# Designing a two-helix binder against a DUF86 domain-containing protein

The target is a DUF86 domain-containing protein from Kurthia, and the binder is a minibinder of 81 residues.

Target sequence: MYFIDSKKITKNLVYMDSLLQTFETTDWKQDTVHELAAARIANVLIEAVIDVGNTLIDGFIMRDPGSYDDIIDILVDEKVVTPDMEAPLKALISHRRVLVRDILEVDIDALLATMNEVLPNLKQFKPSVEKFVERESGIVVTAFIPEGD

Starting design: MKKINYKPFTREELAADIERQKARKAYLKALLAVLEAQASDGKISKKEYKRIMDRIARAKARLREVKEALREAEEEYKKQQ

A model of the two together, with the target as the first chain:
Amino acid sequence: MYFIDSKKITKNLVYMDSLLQTFETTDWKQDTVHELAAARIANVLIEAVIDVGNTLIDGFIMRDPGSYDDIIDILVDEKVVTPDMEAPLKALISHRRVLVRDILEVDIDALLATMNEVLPNLKQFKPSVEKFVERESGIVVTAFIPEGD
Amino acid sequence: MKKINYKPFTREELAADIERQKARKAYLKALLAVLEAQASDGKISKKEYKRIMDRIARAKARLREVKEALREAEEEYKKQQ
């Protein structure tokens, strides 16, 4: 679709998959450098979900979100993601404030626990978004050809 | 959608945005046709009907903005010839 920045969406989703592979293959508790890297990965994953969500919301004329959690509500309501993905994605996003603002309050054990718990849902995010974009692309092809404005 | 100021655009940037707005216009017209058919079917819940009607309203508002943006972009493109 010309009017949606699908390259930006794809770049975010591919980068998320790359970070998820790194996350699965690393012992994050081995030292402080690894713990800082895990926190950075979690922050990037949160921002990628938010960025993809906002791009979809704007491009597909969805309602405006009132909060980061509301982005997830909109994606569920519009069937971009399944209802079972709501709680895990919100749990991940709940770490945003600590990772960005309250940096001295980062609880690395809680962060890693959340990451491990939500990992399957984060892996599902890319194919869920791609399926949605494919369905909405079909509207232009399969909808009535307008006979006048 | 924020109002676009086309004056700093190059001709190439204008041409690209004109094509983008035309595609957005075509999508919005197709989306409205589908949504209006869904709203008329009568087999949907009250919650789903409200969701569809809200999306119709937003799509109509966005279509007006896209038509205005397209008109302004095309005028600026002609000025830069």

Every structure and every binding effect described here was computed from structural models, and none was measured in the laboratory.

## Position 34 on helix 1

The first round made a single edit on helix 1 of the binder, Val34 to His. The starting design had no reliably predicted placement on the target, so no contact can be assigned to the old valine. Val34 itself is a greasy, branched side chain that cannot form a side-chain hydrogen bond.

The edit was predicted to improve binding by a large margin, and the design with His34 became the best design so far. In its model, His34 hydrogen-bonded to the target's Glu136 and lay against the same residue. A polar ring beside an acid is a plausible source of the gain, although without a trustworthy starting pose the two interfaces cannot be compared contact by contact.

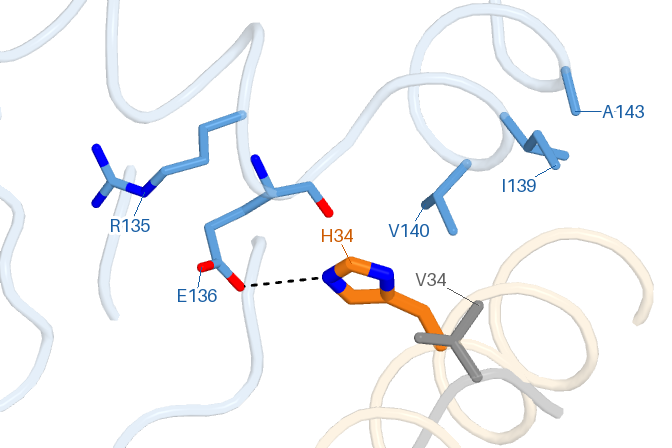
Close-up of Val34 to His, with the old side chain in gray, the new one in orange and the target's residues, including Glu136 and Ile139, in blue. The close-ups each come from a single predicted structure, whose polar contacts are dashed; a bond that most other predictions lack is treated as absent in the text.

## Helix 2 and Lys79

The next round moved to helix 2 of the binder with the edit Glu48 to Asp. Glu48 formed a salt bridge with Lys79, which sits in a loop of the target. The edit kept the negative charge and shortened the side chain by one carbon.

The calculation favored the change, and Asp48 was carried forward in the best design so far. The salt bridge to Lys79 was still there. The binder's Arg51 now also sat close to Lys79, a meeting of like charges that should not help by itself. The listed contacts therefore do not explain why the shorter acid was preferred; they show only that the charge pairing survived.

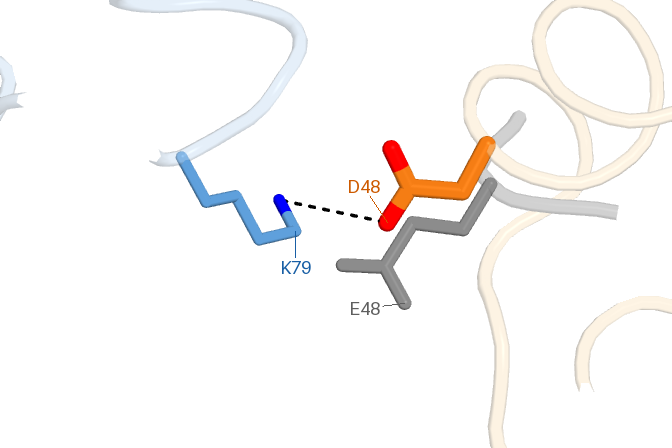
Close-up of Glu48 to Asp, with the target's Lys79 drawn.

## Helix 1 along Phe3 and Ile61

Back on helix 1, one round tested Arg24 to Met. Arg24 lay against Phe3, a loop residue of the target, using the long carbon chain beneath its charge. Methionine is also long and flexible, but uncharged.

The edit was predicted to be harmless, with no real change in either direction, and the best design so far kept Arg24. Met24 rested on Phe3 just as the arginine had. The likely reading is that this contact depended on the length of the side chain more than on its charge.

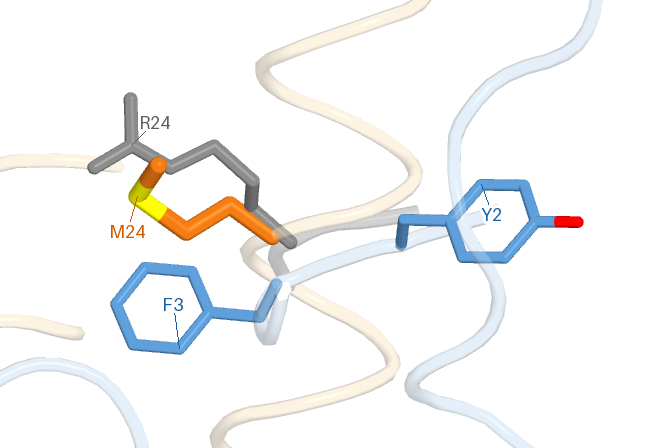
Close-up of Arg24 to Met, with the target's Tyr2 and Phe3 drawn.

One turn further along the same helix, Leu28 to Phe was tried. Leu28 packed against Ile61, a loop residue of the target, in a contact between two greasy side chains. The edit kept the greasy character but brought in a larger, flat ring.

This one was predicted to be harmful, and Leu28 stayed. Phe28 still met Ile61, so the contact was not lost. The bulkier ring may simply have fitted less well in the space that leucine filled, though the contacts alone do not prove it.

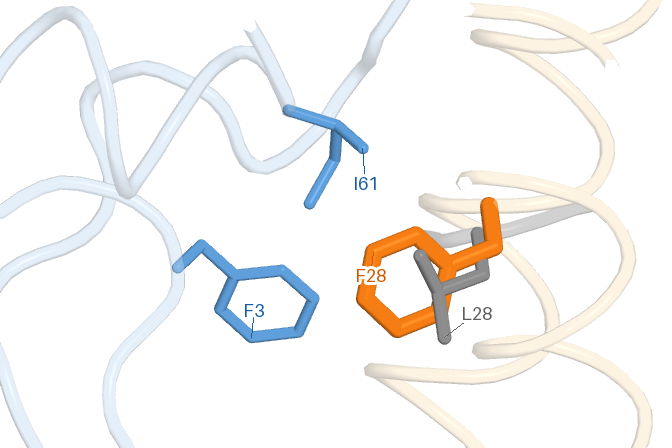
Close-up of Leu28 to Phe, with the target's Phe3 and Ile61 drawn.

## Position 48 facing Lys79

A further round returned to helix 2 with Asp48 to Gln. Asp48 held the salt bridge with the target's Lys79. Glutamine is longer than aspartate and still polar, but it has no charge.

The calculation strongly disfavored the edit, and Asp48 was retained. Gln48 made only glancing contact with Asp77 and Lys79, and the salt bridge was gone. Arg51 also moved out of the neighborhood of Lys79, but being rid of that like-charge approach did not make up for the damage. Losing the negative charge opposite a lysine is the probable cause.

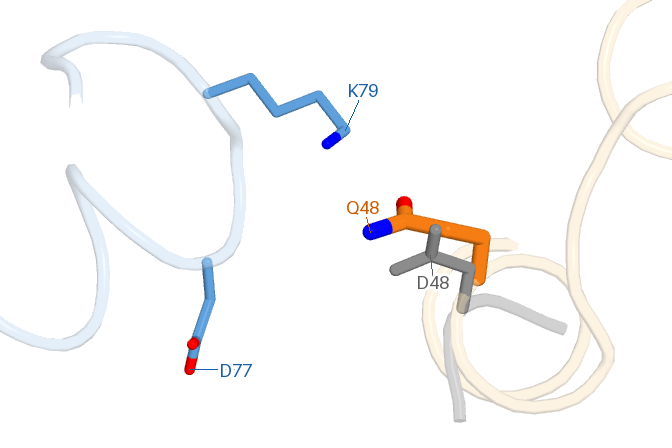
Close-up of Asp48 to Gln, with the target's Asp77 and Lys79 drawn.

## Phe3 and the first turns of helix 1

Two edits were then made together on helix 1: Arg11 to Leu and Arg24 to Tyr. Arg11 had no lasting contact with the target. Arg24 lay against Phe3, as before.

The pair was predicted to be helpful, and both edits entered the best design so far. Leu11 still had no steady contact with the target. Tyr24 rested on Phe3, and the neighboring Ala23 of the binder now touched Phe3 as well. An aromatic ring beside another aromatic ring is a reasonable explanation, but the two edits were never separated, so the gain belongs to the pair.

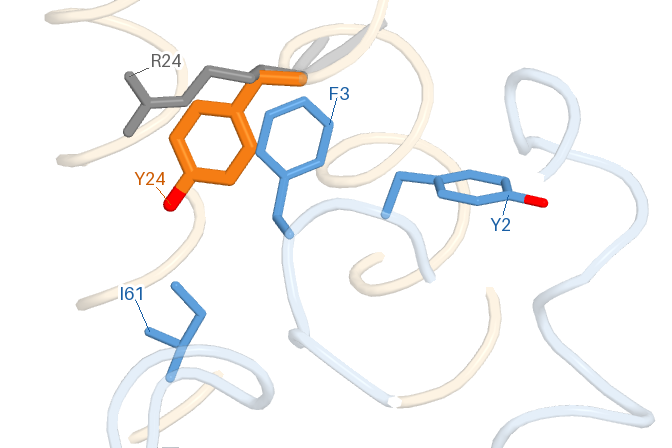
Close-up of Arg24 to Tyr, with the target's Tyr2, Phe3 and Ile61 drawn.

## Residues beside the contact surface

On helix 2, Lys50 to Arg was tested next. Lys50 had no steady contact with the target, and the edit exchanged one positively charged side chain for another.

Binding was predicted to stay essentially as it was, so the best design so far kept Lys50. Arg50 found no lasting partner on the target either. A like-for-like swap away from the interface would be expected to matter little.

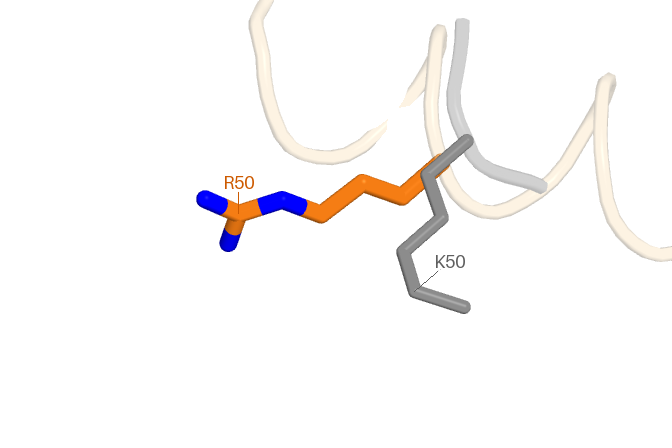
Close-up of Lys50 to Arg, where no target residue is close enough to be drawn.

The following round edited helix 1, Leu32 to Ile. Leu32 also lacked a steady contact with the target. The two side chains are equally greasy and the same size, differing only in where they branch.

The calculation was indifferent to the change, and Leu32 remained. Ile32 made no steady contact with the target, which fits the neutral result.

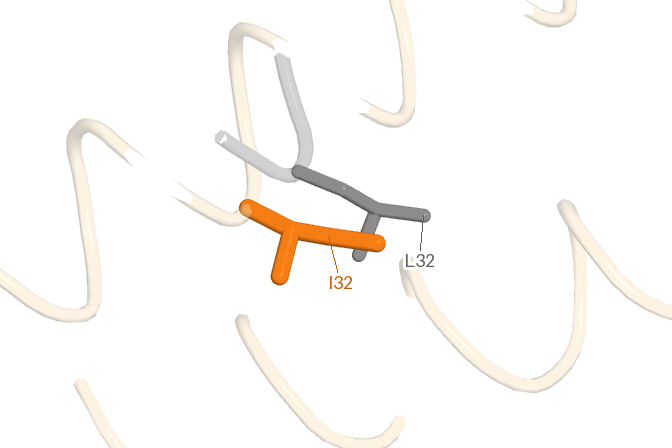
Close-up of Leu32 to Ile, where no target residue is close enough to be drawn.

Nearer the start of helix 1, Arg20 to Lys was tried. Arg20 only grazed the target's Phe3. The edit preserved the positive charge on a somewhat different side chain.

It was predicted to be neutral, and Arg20 stayed in place. Lys20 settled against the target's Met1 instead. Trading one slight contact for another at the rim probably offered little to gain or lose.

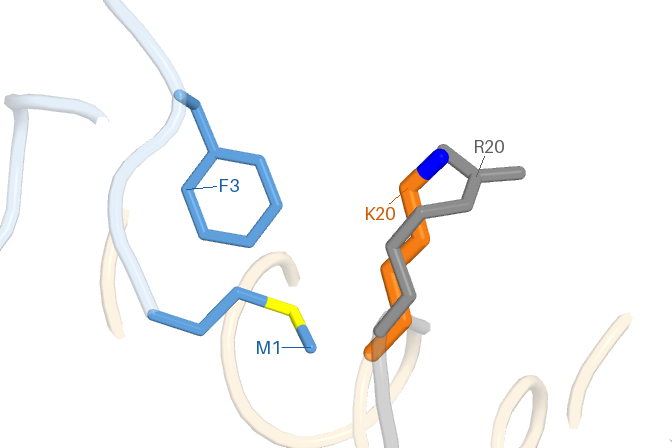
Close-up of Arg20 to Lys, with the target's Met1 and Phe3 drawn.

## Ile61 and the Phe60 to Glu78 corner

One round changed both helices at once: Leu31 to Ala on helix 1 and Arg55 to Tyr on helix 2. Leu31 packed against the target's Ile61. Arg55 did several jobs: its side chain hydrogen-bonded to the backbone of Phe60, lay against Met62 and Glu78, and formed a salt bridge with Glu78.

Together the edits were predicted to impair binding, and neither was kept. The modelled binder shifted on the target. Ala31 had only faint contact with Ile61 and Thr142, while Tyr55 hydrogen-bonded to Glu136 and packed against Ile139 and Val140. Tyr24 gained a side-chain hydrogen bond to the backbone of Asp58 and lay against that residue, and Tyr27 met Gly59, but His34 lost its contacts with Glu136 and Ile139. A smaller greasy side chain and a missing positive charge could each have contributed, and this round cannot tell them apart.

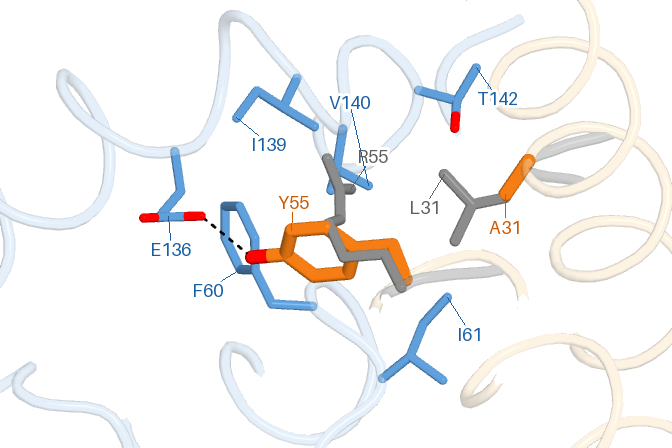
Close-up of Arg55 to Tyr and Leu31 to Ala, with the old binder laid onto the new pose and the target's Phe60, Ile61, Glu136 and Ile139 among the residues drawn.

## Ala23 beside Phe3, and the end of helix 1

Helix 1 then received Ala23 to Gly together with Ser40 to Ala. Ala23 touched Phe3 of the target with its small methyl group. Ser40 had no steady contact with the target.

The pair was predicted to be harmless, leaving the best design so far unchanged. Gly23 had only a trace of contact with Phe3, and Ala40 had no steady contact at all. The methyl group at position 23 was probably a minor part of the interface, since Tyr24 was there to cover Phe3.

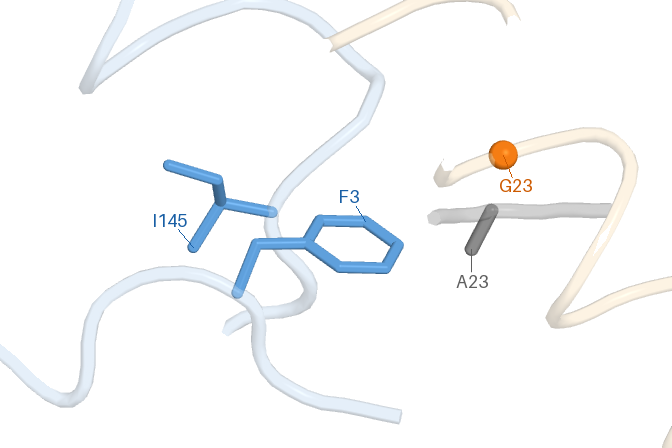
Close-up of Ala23 to Gly, with the target's Phe3 and Ile145 drawn.

## Arg55 between Phe60 and Glu78

Arg55 to Met was tested alone on helix 2. Arg55 still held its hydrogen bond to the backbone of Phe60, its packing against Met62 and Glu78, and its salt bridge with Glu78. Methionine is long too, but carries no charge.

The edit was predicted to be severely harmful, and Arg55 was kept. The pose shifted again. Met55 packed against Phe60 and Ile61, the binder's Met1 met Asp64, and the backbone of the binder's Lys2 hydrogen-bonded to Asp64. Tyr24 bonded to the backbone of Asp58 but left Phe3, and His34 lost Glu136. Greasy contacts apparently could not replace a charged side chain facing an acid.

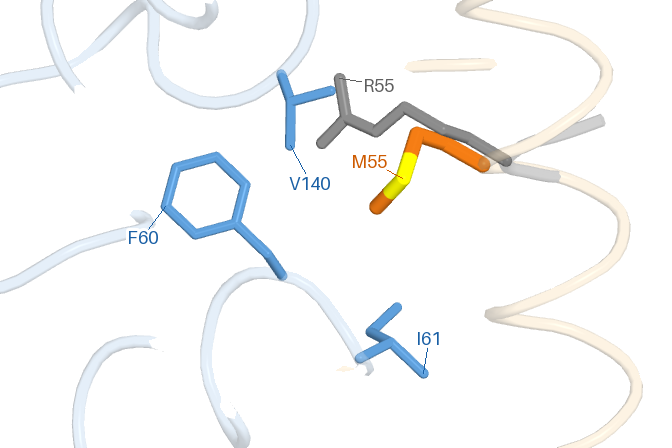
Close-up of Arg55 to Met, with the old binder laid onto the new pose and the target's Phe60, Ile61 and Val140 drawn.

The same position was then given a different replacement, Arg55 to Lys. The old arginine and its contacts were those just described. Lysine keeps the positive charge but has a smaller polar end.

The calculation disfavored this edit as well, less severely than the methionine, and Arg55 remained. Lys55 kept its packing and salt bridge with Glu78 but lost the hydrogen bond to Phe60 and the contact with Met62. Elsewhere, Arg58 gained a side-chain hydrogen bond to the backbone of Ile61, while His34 no longer packed against Glu136. Charge alone seems to have preserved only part of what arginine offered.

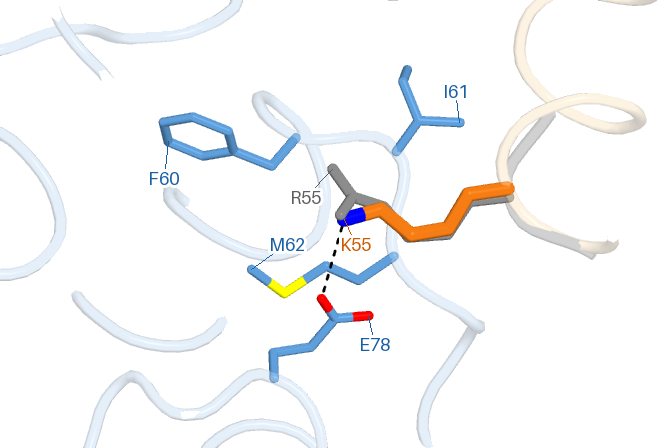
Close-up of Arg55 to Lys, with the target's Phe60, Ile61, Met62 and Glu78 drawn.

## Ala23 with other helix 1 positions

Ala23 to Gly was next combined with Lys29 to Arg. Ala23 touched Phe3, and Lys29 had no steady contact with the target.

Predicted binding was about level with the best design so far, which was left as it was. Gly23 came only loosely near Met1 and Phe3 of the target, and Arg29 found no steady partner. With one slight contact weakened and one charge-preserving swap off the interface, a neutral result is unsurprising.

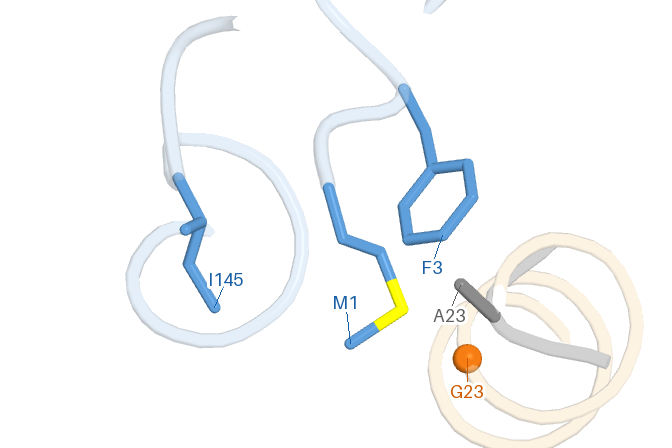
Close-up of Ala23 to Gly, with the target's Met1, Phe3 and Ile145 drawn.

Another round paired Ala23 to Gly with Arg20 to Tyr. Ala23 lay against Phe3, which Arg20 only grazed.

The calculation saw no meaningful difference, and neither edit was adopted. Tyr20 now packed against Phe3, while Gly23 kept only a hint of contact there. The new aromatic contact may have offset the weakened one, or both may matter little; the pair does not say which.

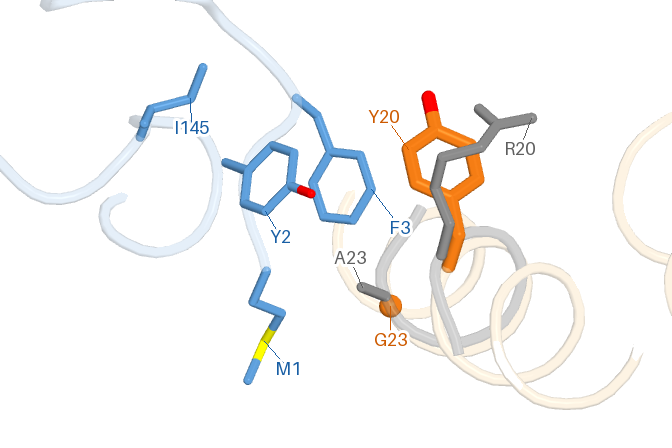
Close-up of Ala23 to Gly and Arg20 to Tyr, with the target's Met1, Tyr2, Phe3 and Ile145 drawn.

Ala23 to Gly was also tried with Gln38 to Lys, near the end of helix 1. Ala23 made its usual contact with Phe3, and Gln38 just reached the target's Glu136.

The pair was predicted to be harmless but no improvement, so Ala23 and Gln38 stayed. Lys38 formed a salt bridge with Glu136, and Gly23 had little left of its contact with Phe3. His34 already engaged Glu136, so a second partner for that acid may have added little.

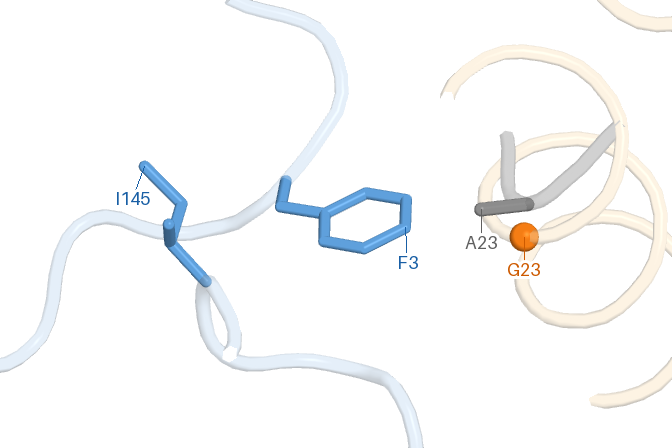
Close-up of Ala23 to Gly, with the target's Phe3 and Ile145 drawn.

## Asp48 opposite Lys79

Helix 2 was edited once more, Asp48 to Leu. Asp48 formed the salt bridge with the target's Lys79. Leucine is similar in size but greasy and uncharged.

The edit was predicted to be strongly harmful, and Asp48 was kept. Leu48 had no steady contact with the target. Arg58 gained a side-chain hydrogen bond to the backbone of Ile61, which did not rescue the design. As with glutamine, the missing negative charge is the likeliest reason.

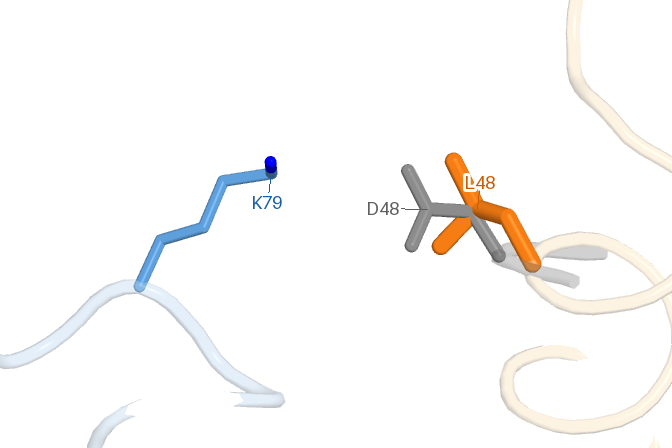
Close-up of Asp48 to Leu, with the target's Lys79 drawn.

## The best design overall

The best design overall was the one carrying Val34 to His, Glu48 to Asp, Arg11 to Leu and Arg24 to Tyr. It was predicted to bind far better than the starting design, with a confidently modelled interface.

Best design: MKKINYKPFTLEELAADIERQKAYKAYLKALLAHLEAQASDGKISKKDYKRIMDRIARAKARLREVKEALREAEEEYKKQQ

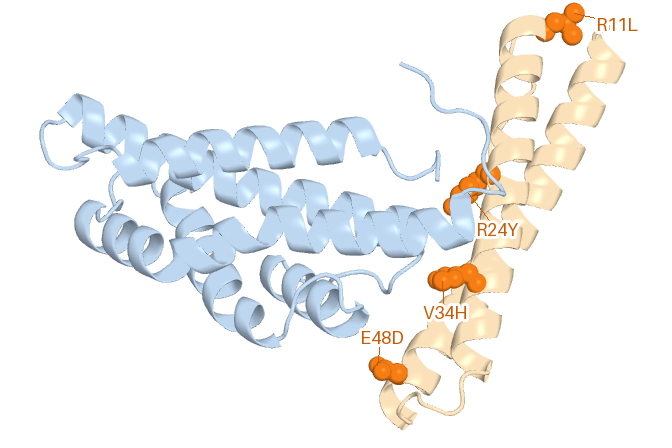
The whole complex, with the target in pale blue, the binder in pale orange and the side chains that differ from the starting design shown as orange spheres.

## What this target wants from a binder

The predictions favor a binder that places two helices across the target, one mostly greasy and aromatic, the other mostly charged. On helix 2, position 48 needs a negative charge opposite Lys79. Aspartate was preferred to glutamate, and both uncharged replacements were heavily penalized. Position 55 wants arginine, which reaches Glu78, Met62 and the backbone of Phe60 together. Lysine kept the charge and still fell short, and methionine did far worse. Arg51, modelled against Asp77 and Glu78, looks useful too but was never varied.

On helix 1, position 34 favors histidine over valine, with Glu136 as its partner. Position 28 favors leucine over phenylalanine against Ile61. Leucine at position 31 meets the same residue, but its value is uncertain because it was changed only alongside Arg55. Position 24 should cover Phe3 with a side chain of some length. Tyrosine is the best candidate, with the caution that it arrived together with Leu11.

Positions 20, 29, 32, 38, 40 and 50 tolerated the changes tried, some of them only in combination with Ala23 to Gly, and that glycine was itself never tested alone. The main things to avoid are removing the charge at position 48 or 55, and assuming that a new contact means better binding: several edits gained one without any predicted benefit.